Reading a nanobody interface, swap by swap

The target is a hybrid cluster protein-associated redox disulfide domain-containing protein from Desulfobacula, or possibly one domain of it.

Target sequence: MSGKKKQVQNRITQQMTVLDVVSTCEKTLPVFKEYDAIAGECICCKSLFESIHSVAKKYDFDLQKLLNRLNAAASSNLL

Starting binder, a 121-residue nanobody: EVQLVESGGGLVQPGGSLRLSCAASGRGVSFDAVGWFRQAPGKGRELVASIIVRWDETYYPDSVEGRFTISRDNAKRMVYLQMNSLRAEDTAVYYCAAARRRRGEPSKIYWGQGTQVTVSS

The two are predicted to dock like this:
């Protein structure tokens, strides 16, 4: 996964599935858990095979904010 | 070629149990996630159990948590769904699903043909 220096190109995009995102970096799991409270249900439980775009539309999330949060988590580079 | 084949469906009384099986074919094929979906008449297909292979983590929605258990046997290339304390609302066609991550593309999802589960008095 990422090292101490950030990798910025082609990280997390709206076309990736929840599975793609969490499999890339385990640190994105807590981001989904935070959004579960807003969604009222477990996103990984219901939407694992759905795209980030679809998840944002389904639960009325701000897509860009969600992507920013996921990319920030993935860029923490320490495990 | 990847093929998923479900079995184990049938008619069961409320409170009963069933174990669904899913056989995966295809030499050298690996998956990044496996799961079970169900679709009741007139409703959309919903995920009811999954495993993320890399982290060996399982997920269940609230509607089935504590009653359904997904498991897998890699040597036999099998995925299972143990369903306990079945209710009428669990009546649906159940589909085995598996996902393979692709470089630069969304995961590819493979589907079985489905097996009917009917929970009725």
């Amino acid at each position: 996964m990422s090292g101490k220096k950030k990798q910025v190109q082609n990280r997390i995009t709206q076309q990736m599935t929840v599975l793609d995102v969490v499999s890339t970096c385990e640190k994105t799991l807590p981001v989904f858990k935070e959004y579960d409270a807003i969604a009222g249900e477990c996103i990984c439980c219901k939407s694992l095979f759905e795209s980030i775009h679809s998840v944002a539309k389904k639960y009325d999330f701000d897509l860009q904010k969600l992507l920013n949060r996921l990319n920030a988590a993935a860029s923490s580079n320490l495990l | 070629e990847v093929q998923l084949v479900e079995s184990g469906g049938g008619l069961v009384q409320p409170g009963g149990s069933l174990r669904l099986s899913c056989a995966a074919s295809g030499r050298g094929v690996s998956f990044d996630a496996v799961g079970w979906f169900r679709q009741a008449p007139g409703k959309g297909r919903e995920l009811v159990a999954s495993i993320i292979v890399r982290w060996d983590e399982t997920y269940y929605p609230d509607s089935v948590e504590g009653r359904f258990t997904i498991s897998r046997d890699n040597a036999k290339r099998m995925v299972y769904l143990q369903m306990n304390s079945l209710r009428a609302e669990d009546t649906a066609v159940y589909y085995c699903a598996a996902a393979r991550r692709r470089r630069g593309e969304p995961s590819k999802i493979y589907w079985g043909q489905g097996t009917q589960v009917t929970v009725s008095s």

The site combines helical residues (L19, D20, V22, S23, T24, E26, L29, C44, C45, K46) with loop residues (Q15, M16, T17, C42, S47, L48, F49). Numbering runs sequentially along each chain and follows no antibody scheme. Every structure and binding verdict here comes from computation, not experiment. Swaps are always in the binder, and each design is compared with the reference, the best design so far.

1. Q: In CDR2, W55 rests against target E26 and hydrogen-bonds to the backbone of target V22. True or false: W55→L is predicted to favor binding. A: True, and this becomes the reference. L55 keeps the E26 contact without the hydrogen bond. Binder A33 gains target F49, and binder E57 no longer sits near the like charge of E26. A smaller side chain may let the binder settle more comfortably.

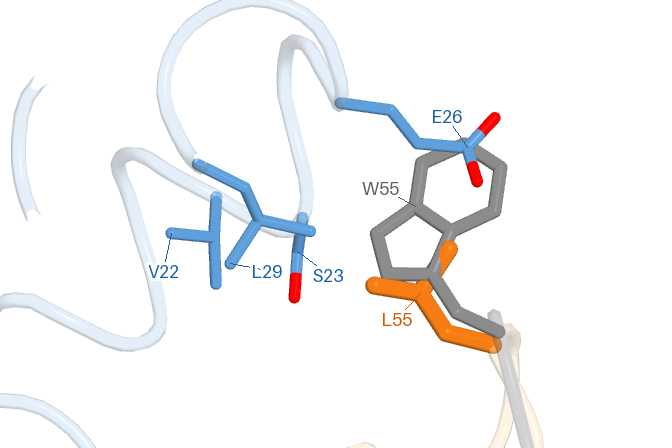
W55→L beside target V22, S23, E26 and L29, with the old side chain gray, the new one orange and target residues blue. Here and below, any dashes link polar atoms that lie close in one sampled model; a bond that most other predictions lack is treated as absent in the text.

2. Q: L55 leans on target E26. If the reference acquires L55→R, which way does predicted binding move? A: Sharply downward. No reliable binding arrangement emerges. Arginine might seem a natural partner for glutamate, but this position probably suits an uncharged side chain lying against it.

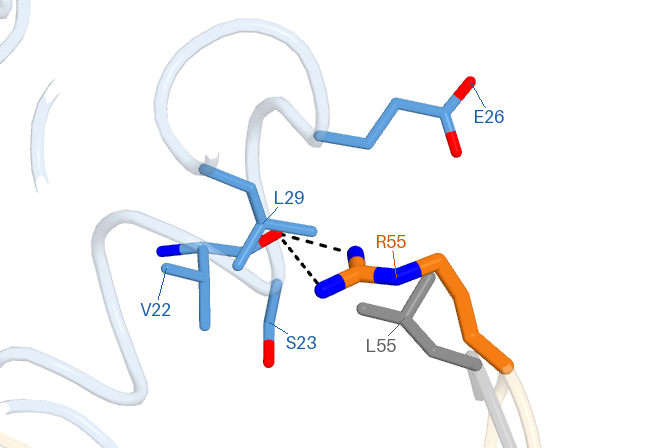
L55→R with target V22, S23, E26 and L29.

3. Q: I109 in CDR3 sits against target F49. Would the I109→F variant be expected to outcompete the reference? A: No, it would plausibly lose. F109 touches F49 and adds target T17, but binder P106 loses target Q15, and binder S107 loses its backbone hydrogen bond to target D20. The larger ring seems to displace the neighboring loop.

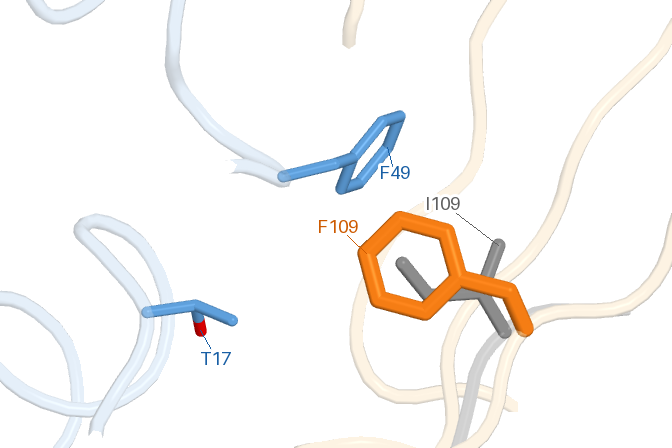
I109→F with target T17 and F49.

4. Q: S50 in CDR2 only grazes target C44, L48 and F49. Does S50→N strengthen modelled binding? A: No, it gets much weaker, and the model cannot place the binder with confidence. There may be too little room for a larger polar group beside these nonpolar residues.

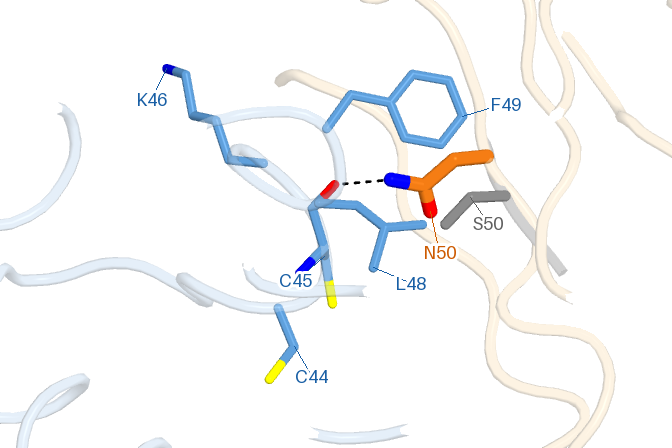
S50→N with target C44, C45, K46, L48 and F49.

5. Q: D32 in CDR1 brushes target L19. In CDR3, R101 forms a salt bridge with target D20, touches S23 and hydrogen-bonds to T24, while R103 has no stable contact. True or false: D32→L, R101→E and R103→P together favor predicted binding. A: True, and all three pass into the reference. L32 nestles against L19, while neither E101 nor P103 holds on to the target. A hydrophobic partner for L19 may outweigh the lost salt bridge, but no swap can be credited separately.

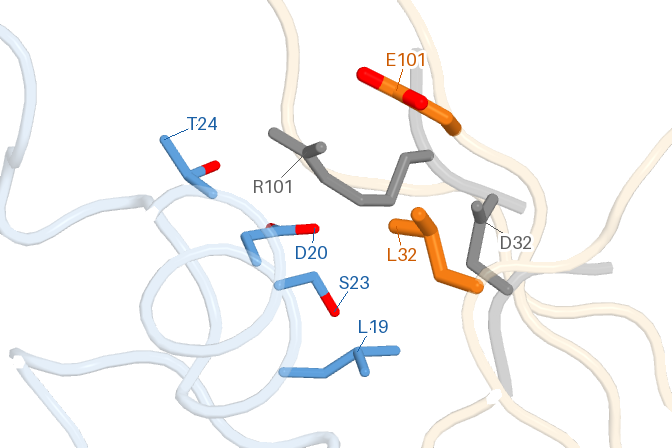
R101→E and D32→L with target L19, D20, S23 and T24.

6. Q: In CDR2, E57 skims target L29 and Y59 covers target C44 and C45. In CDR3, S107 hydrogen-bonds to target D20 through side chain and backbone. With E57→Y, Y59→E and S107→V, where does predicted binding go? A: Far downward, with no dependable model of the complex. Putting a charge over the cysteines and removing the serine hydroxyl are both plausible causes, though the effects cannot be separated.

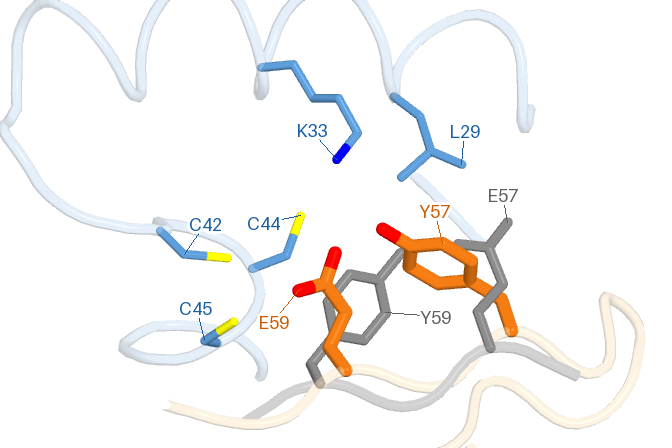
Y59→E and E57→Y with target L29, K33, C42, C44 and C45.

7. Q: A33 in CDR1 contacts target L19 and F49, E57 is just within reach of L29, and Y59 lies on C44 and C45. Would a design with A33→F, E57→S and Y59→F be expected to outcompete the reference? A: No, it would plausibly lose badly. F33 meets L19 and L48, S57 grazes E26, and F59 adds L29 to the cysteines. Binder W111 gains F49, but binder L47 loses K46 and F49, and binder I52 loses L19. Bulk at position 33 may pry these contacts apart, though that swap is not isolated.

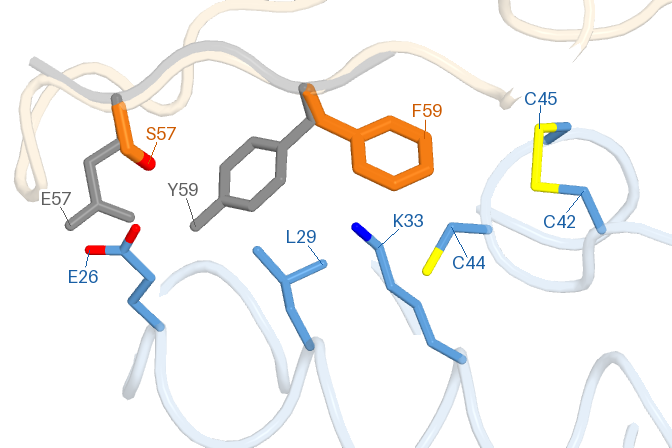
Y59→F and E57→S with target E26, L29, K33, C42, C44 and C45, the old binder overlaid on the new pose.

8. Q: R54 in CDR2 hydrogen-bonds to the backbone of target S23. Does R54→K strengthen computed binding? A: No, it stays about the same, so the reference keeps arginine. Lysine makes the same bond, suggesting that either long, positively charged donor will serve.

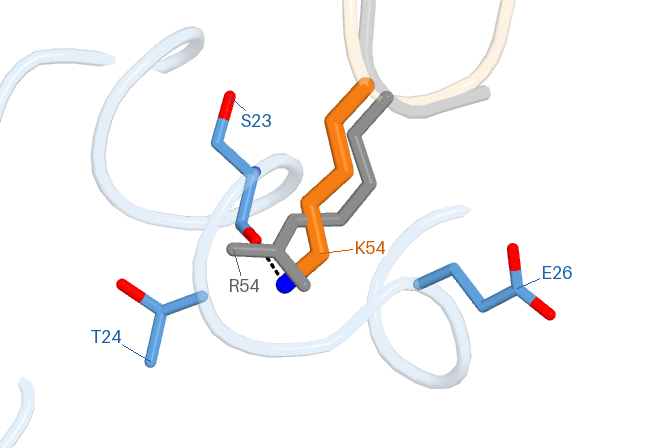
R54→K with target S23, T24 and E26.

9. Q: L32 and A33 both touch target L19, A33 also meets F49, and S107 bonds to D20. True or false: L32→I, A33→F and S107→G should favor binding in the model. A: False; they disfavor it. The binder docks differently, with I32 against target V22, S23 and E26, F33 against L48, and the G107 backbone bonded to S23. Giving up these L19 and D20 contacts probably costs more than the new ones return.

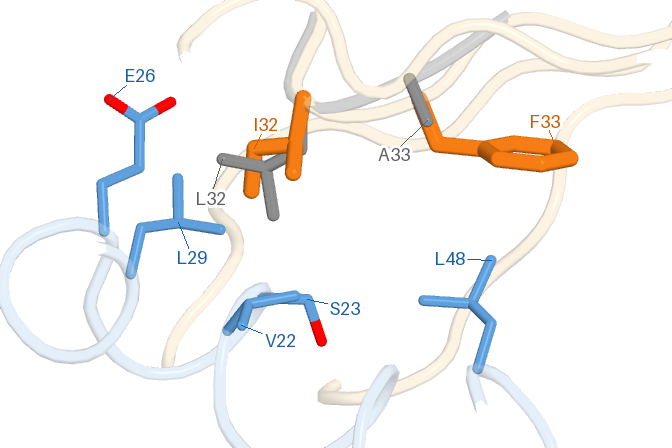
L32→I and A33→F with target V22, S23, E26, L29 and L48, the old binder overlaid on the new pose.

10. Q: Both the side chain and backbone of S107 engage target D20. If the reference acquires S107→I alone, which way does predicted binding move? A: Steeply downward, and the binder's placement becomes uncertain. Isoleucine is larger and cannot donate a side-chain hydrogen bond, which likely makes it a poor neighbor for a carboxylate.

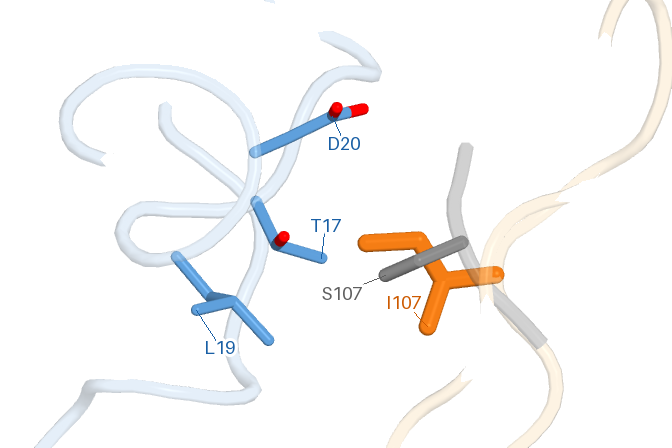
S107→I with target T17, L19 and D20.

11. Q: The ring of Y59 lies over target C44 and C45. Would the Y59→I variant be expected to outcompete the reference? A: No, it would plausibly fall far behind. I59 still reaches both cysteines and binder W111 gains target F49, but binder A33 loses F49 and binder L47 loses K46 and F49. The tyrosine's shape may set how the surrounding surface fits.

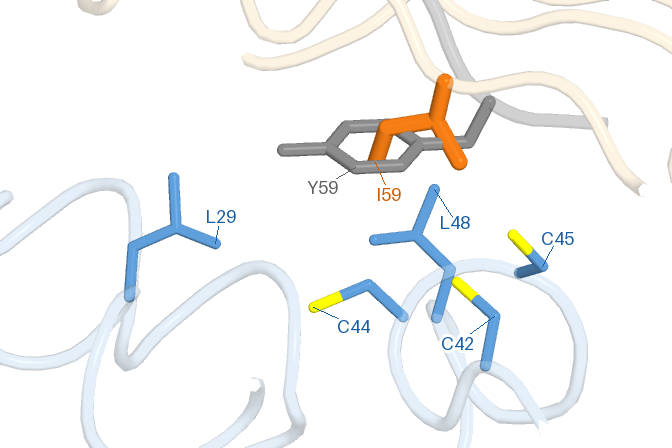
Y59→I with target L29, C42, C44, C45 and L48.

12. Q: Y59 contacts target C44 and C45, P106 in CDR3 contacts Q15, and S107 bonds to D20. Do Y59→T, P106→M and S107→G strengthen predicted binding? A: No, it gets much weaker. T59 keeps only C45, M106 meets M16 instead of Q15, and G107 merely brushes T17 and D20. Binder I52 also loses target L19. The design seems to loosen in several places, and no single swap can be blamed.

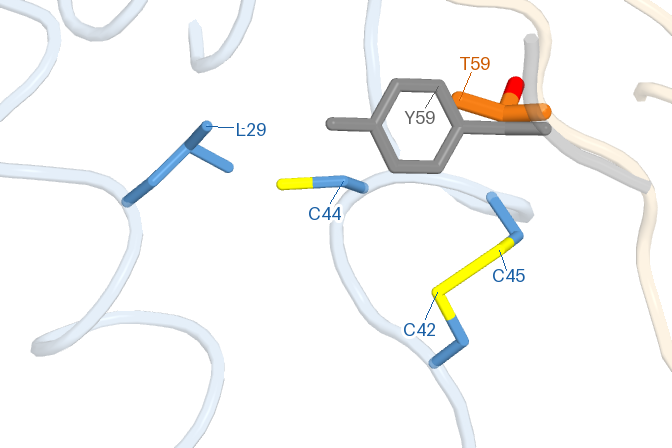
Y59→T with target L29, C42, C44 and C45.

13. Q: I52 in CDR2 fits against target L19 and L48. True or false: I52→W is predicted to favor binding. A: False; it strongly disfavors binding, leaving no trustworthy pose. Tryptophan is hydrophobic too, but probably too large for the space beside these leucines.

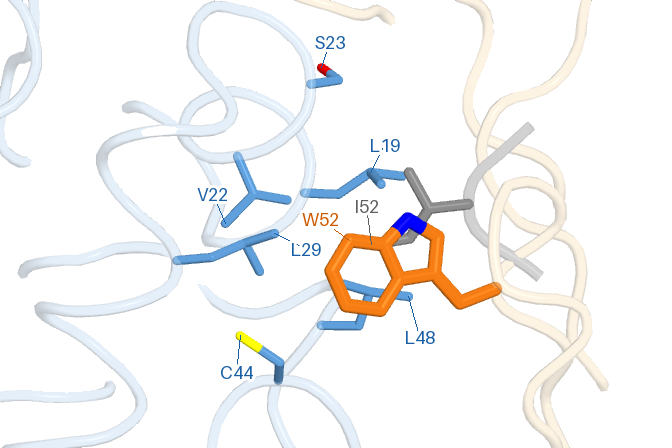
I52→W with target L19, V22, S23, L29, C44 and L48.

14. Q: L55 rests on target E26. Suppose the reference acquires L55→Y: where does modelled binding go? A: Probably nowhere, and leucine stays. Y55 keeps that contact and hydrogen-bonds to the backbones of target V22 and E26. The new bonds may only repay the cost of taking those polar groups out of water.

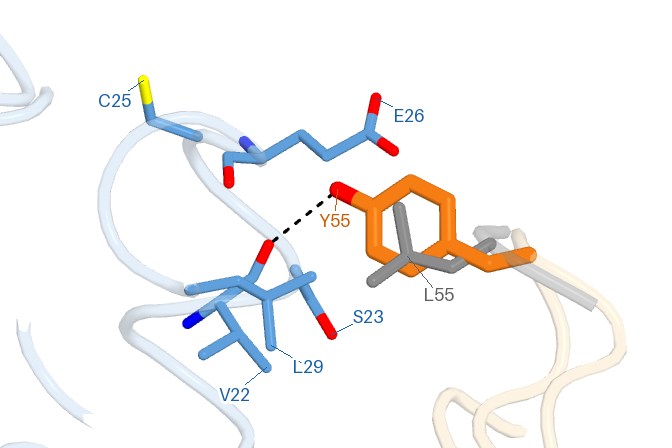
L55→Y with target V22, S23, C25, E26 and L29.

15. Q: The methyl group of A33 lies by target L19 and F49. Would the A33→G variant be expected to outcompete the reference? A: Yes, plausibly, and it becomes the reference. G33 only skims those residues, while binder P106 gains target M16. Removing the methyl may let the binder seat better, although the contacts explain this only in part.

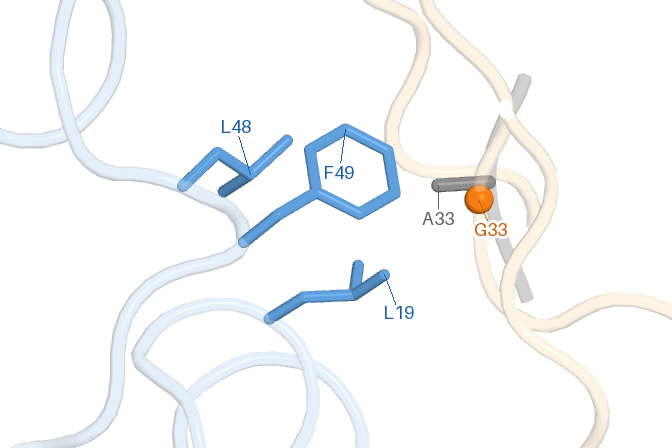
A33→G with target L19, L48 and F49.

16. Q: S107 remains hydrogen-bonded to target D20. Does S107→Y strengthen predicted binding? A: No, it gets far weaker. Y107 just grazes target T17, the D20 bonds vanish, and binder P106 loses Q15 and M16. A hydroxyl is apparently not enough: it needs a side chain short enough to fit.

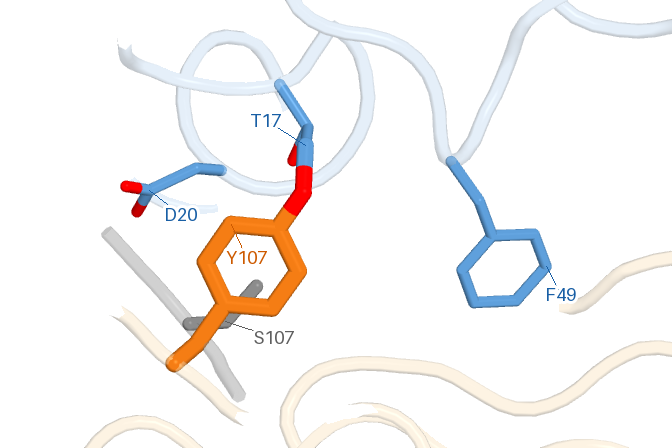
S107→Y with target T17, D20 and F49.

17. Q: R54 now lies against target S23 as well as bonding to its backbone. True or false: in this reference, R54→K favors computed binding. A: False; binding is essentially unaffected, and arginine stays. K54 reproduces both interactions, so the two residues again look interchangeable.

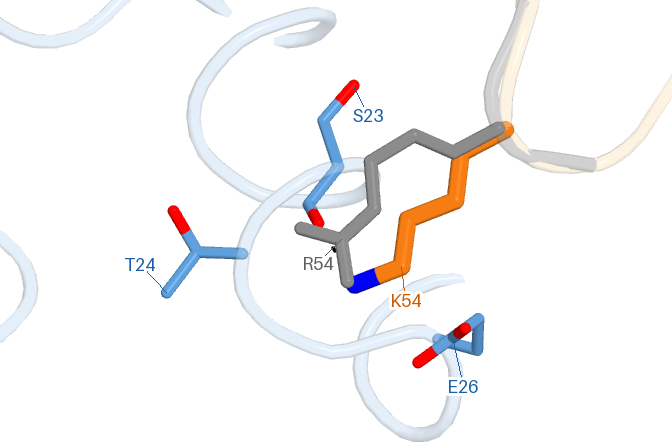
R54→K with target S23, T24 and E26.

18. Q: V34 in CDR1 makes only glancing contact with target F49. With V34→L, which way does predicted binding move? A: It most likely stays flat, and valine is kept. L34 touches F49 just as lightly, so the extra carbon seems to add nothing to the interface.

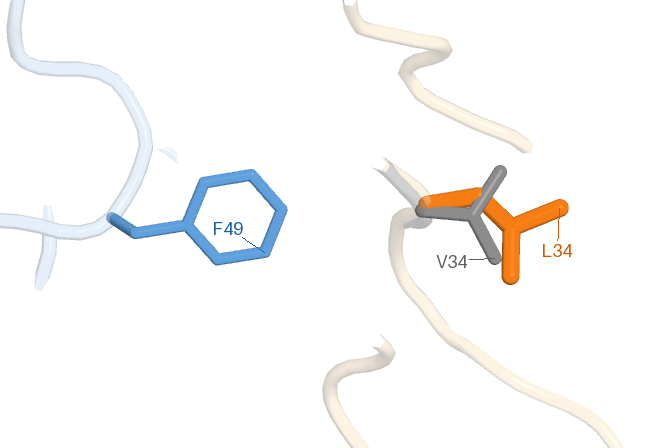
V34→L with target F49.

19. Q: G33 skims target L19 and F49, L55 leans on E26, and S107 bonds to D20. Would a design with G33→A, L55→Y and S107→Y be expected to outcompete the reference? A: No, it would plausibly lose by a wide margin, and no convincing complex emerges. S107→Y is the main suspect, since it does so poorly alone, whereas Y55 is neutral in design 14 and A33 occurs in earlier references.

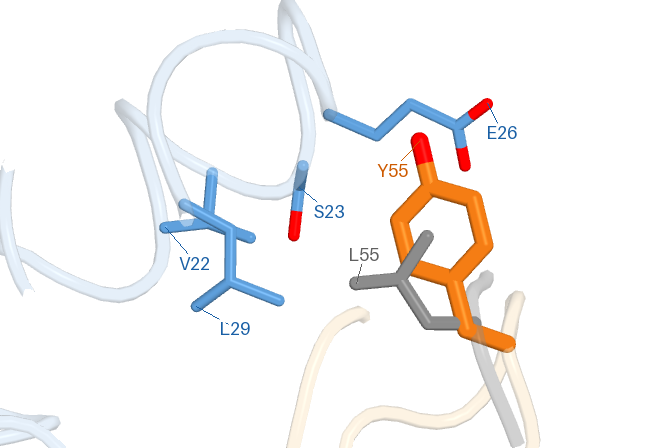
L55→Y with target V22, S23, E26 and L29, the variant overlaid on the earlier design's pose.

The best overall is design 15, carrying D32→L, A33→G, W55→L, R101→E and R103→P. It is predicted to bind far better than the start, and its interface is modelled with confidence.

Final sequence: EVQLVESGGGLVQPGGSLRLSCAASGRGVSFLGVGWFRQAPGKGRELVASIIVRLDETYYPDSVEGRFTISRDNAKRMVYLQMNSLRAEDTAVYYCAAARERPGEPSKIYWGQGTQVTVSS

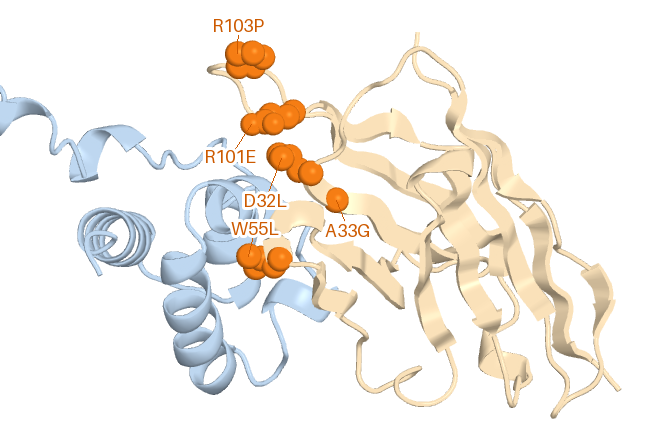
The final complex, with the target pale blue, the binder pale orange and side chains that differ from the start as orange spheres.

So what does this target want? The predictions favor a close-fitting nonpolar surface. Binder L32 and I52 cover target L19, while F37, A99, I109 and framework L47 gather around target F49. Binder Y59 lies over the target's C44 and C45, and P106 meets Q15 and M16.

The polar anchors are a serine at binder position 107 for target D20, and arginine or lysine at 54 for the backbone of target S23. Position 55 does best with leucine or tyrosine against target E26, and position 33 with glycine. The starting salt bridge from R101 appears dispensable, at least alongside its companion swaps.

The predictions argue against added bulk at binder positions 50, 52 and 109, arginine at 55, isoleucine at 59 and large replacements for S107. A new contact seldom seems to help here if it unseats existing ones.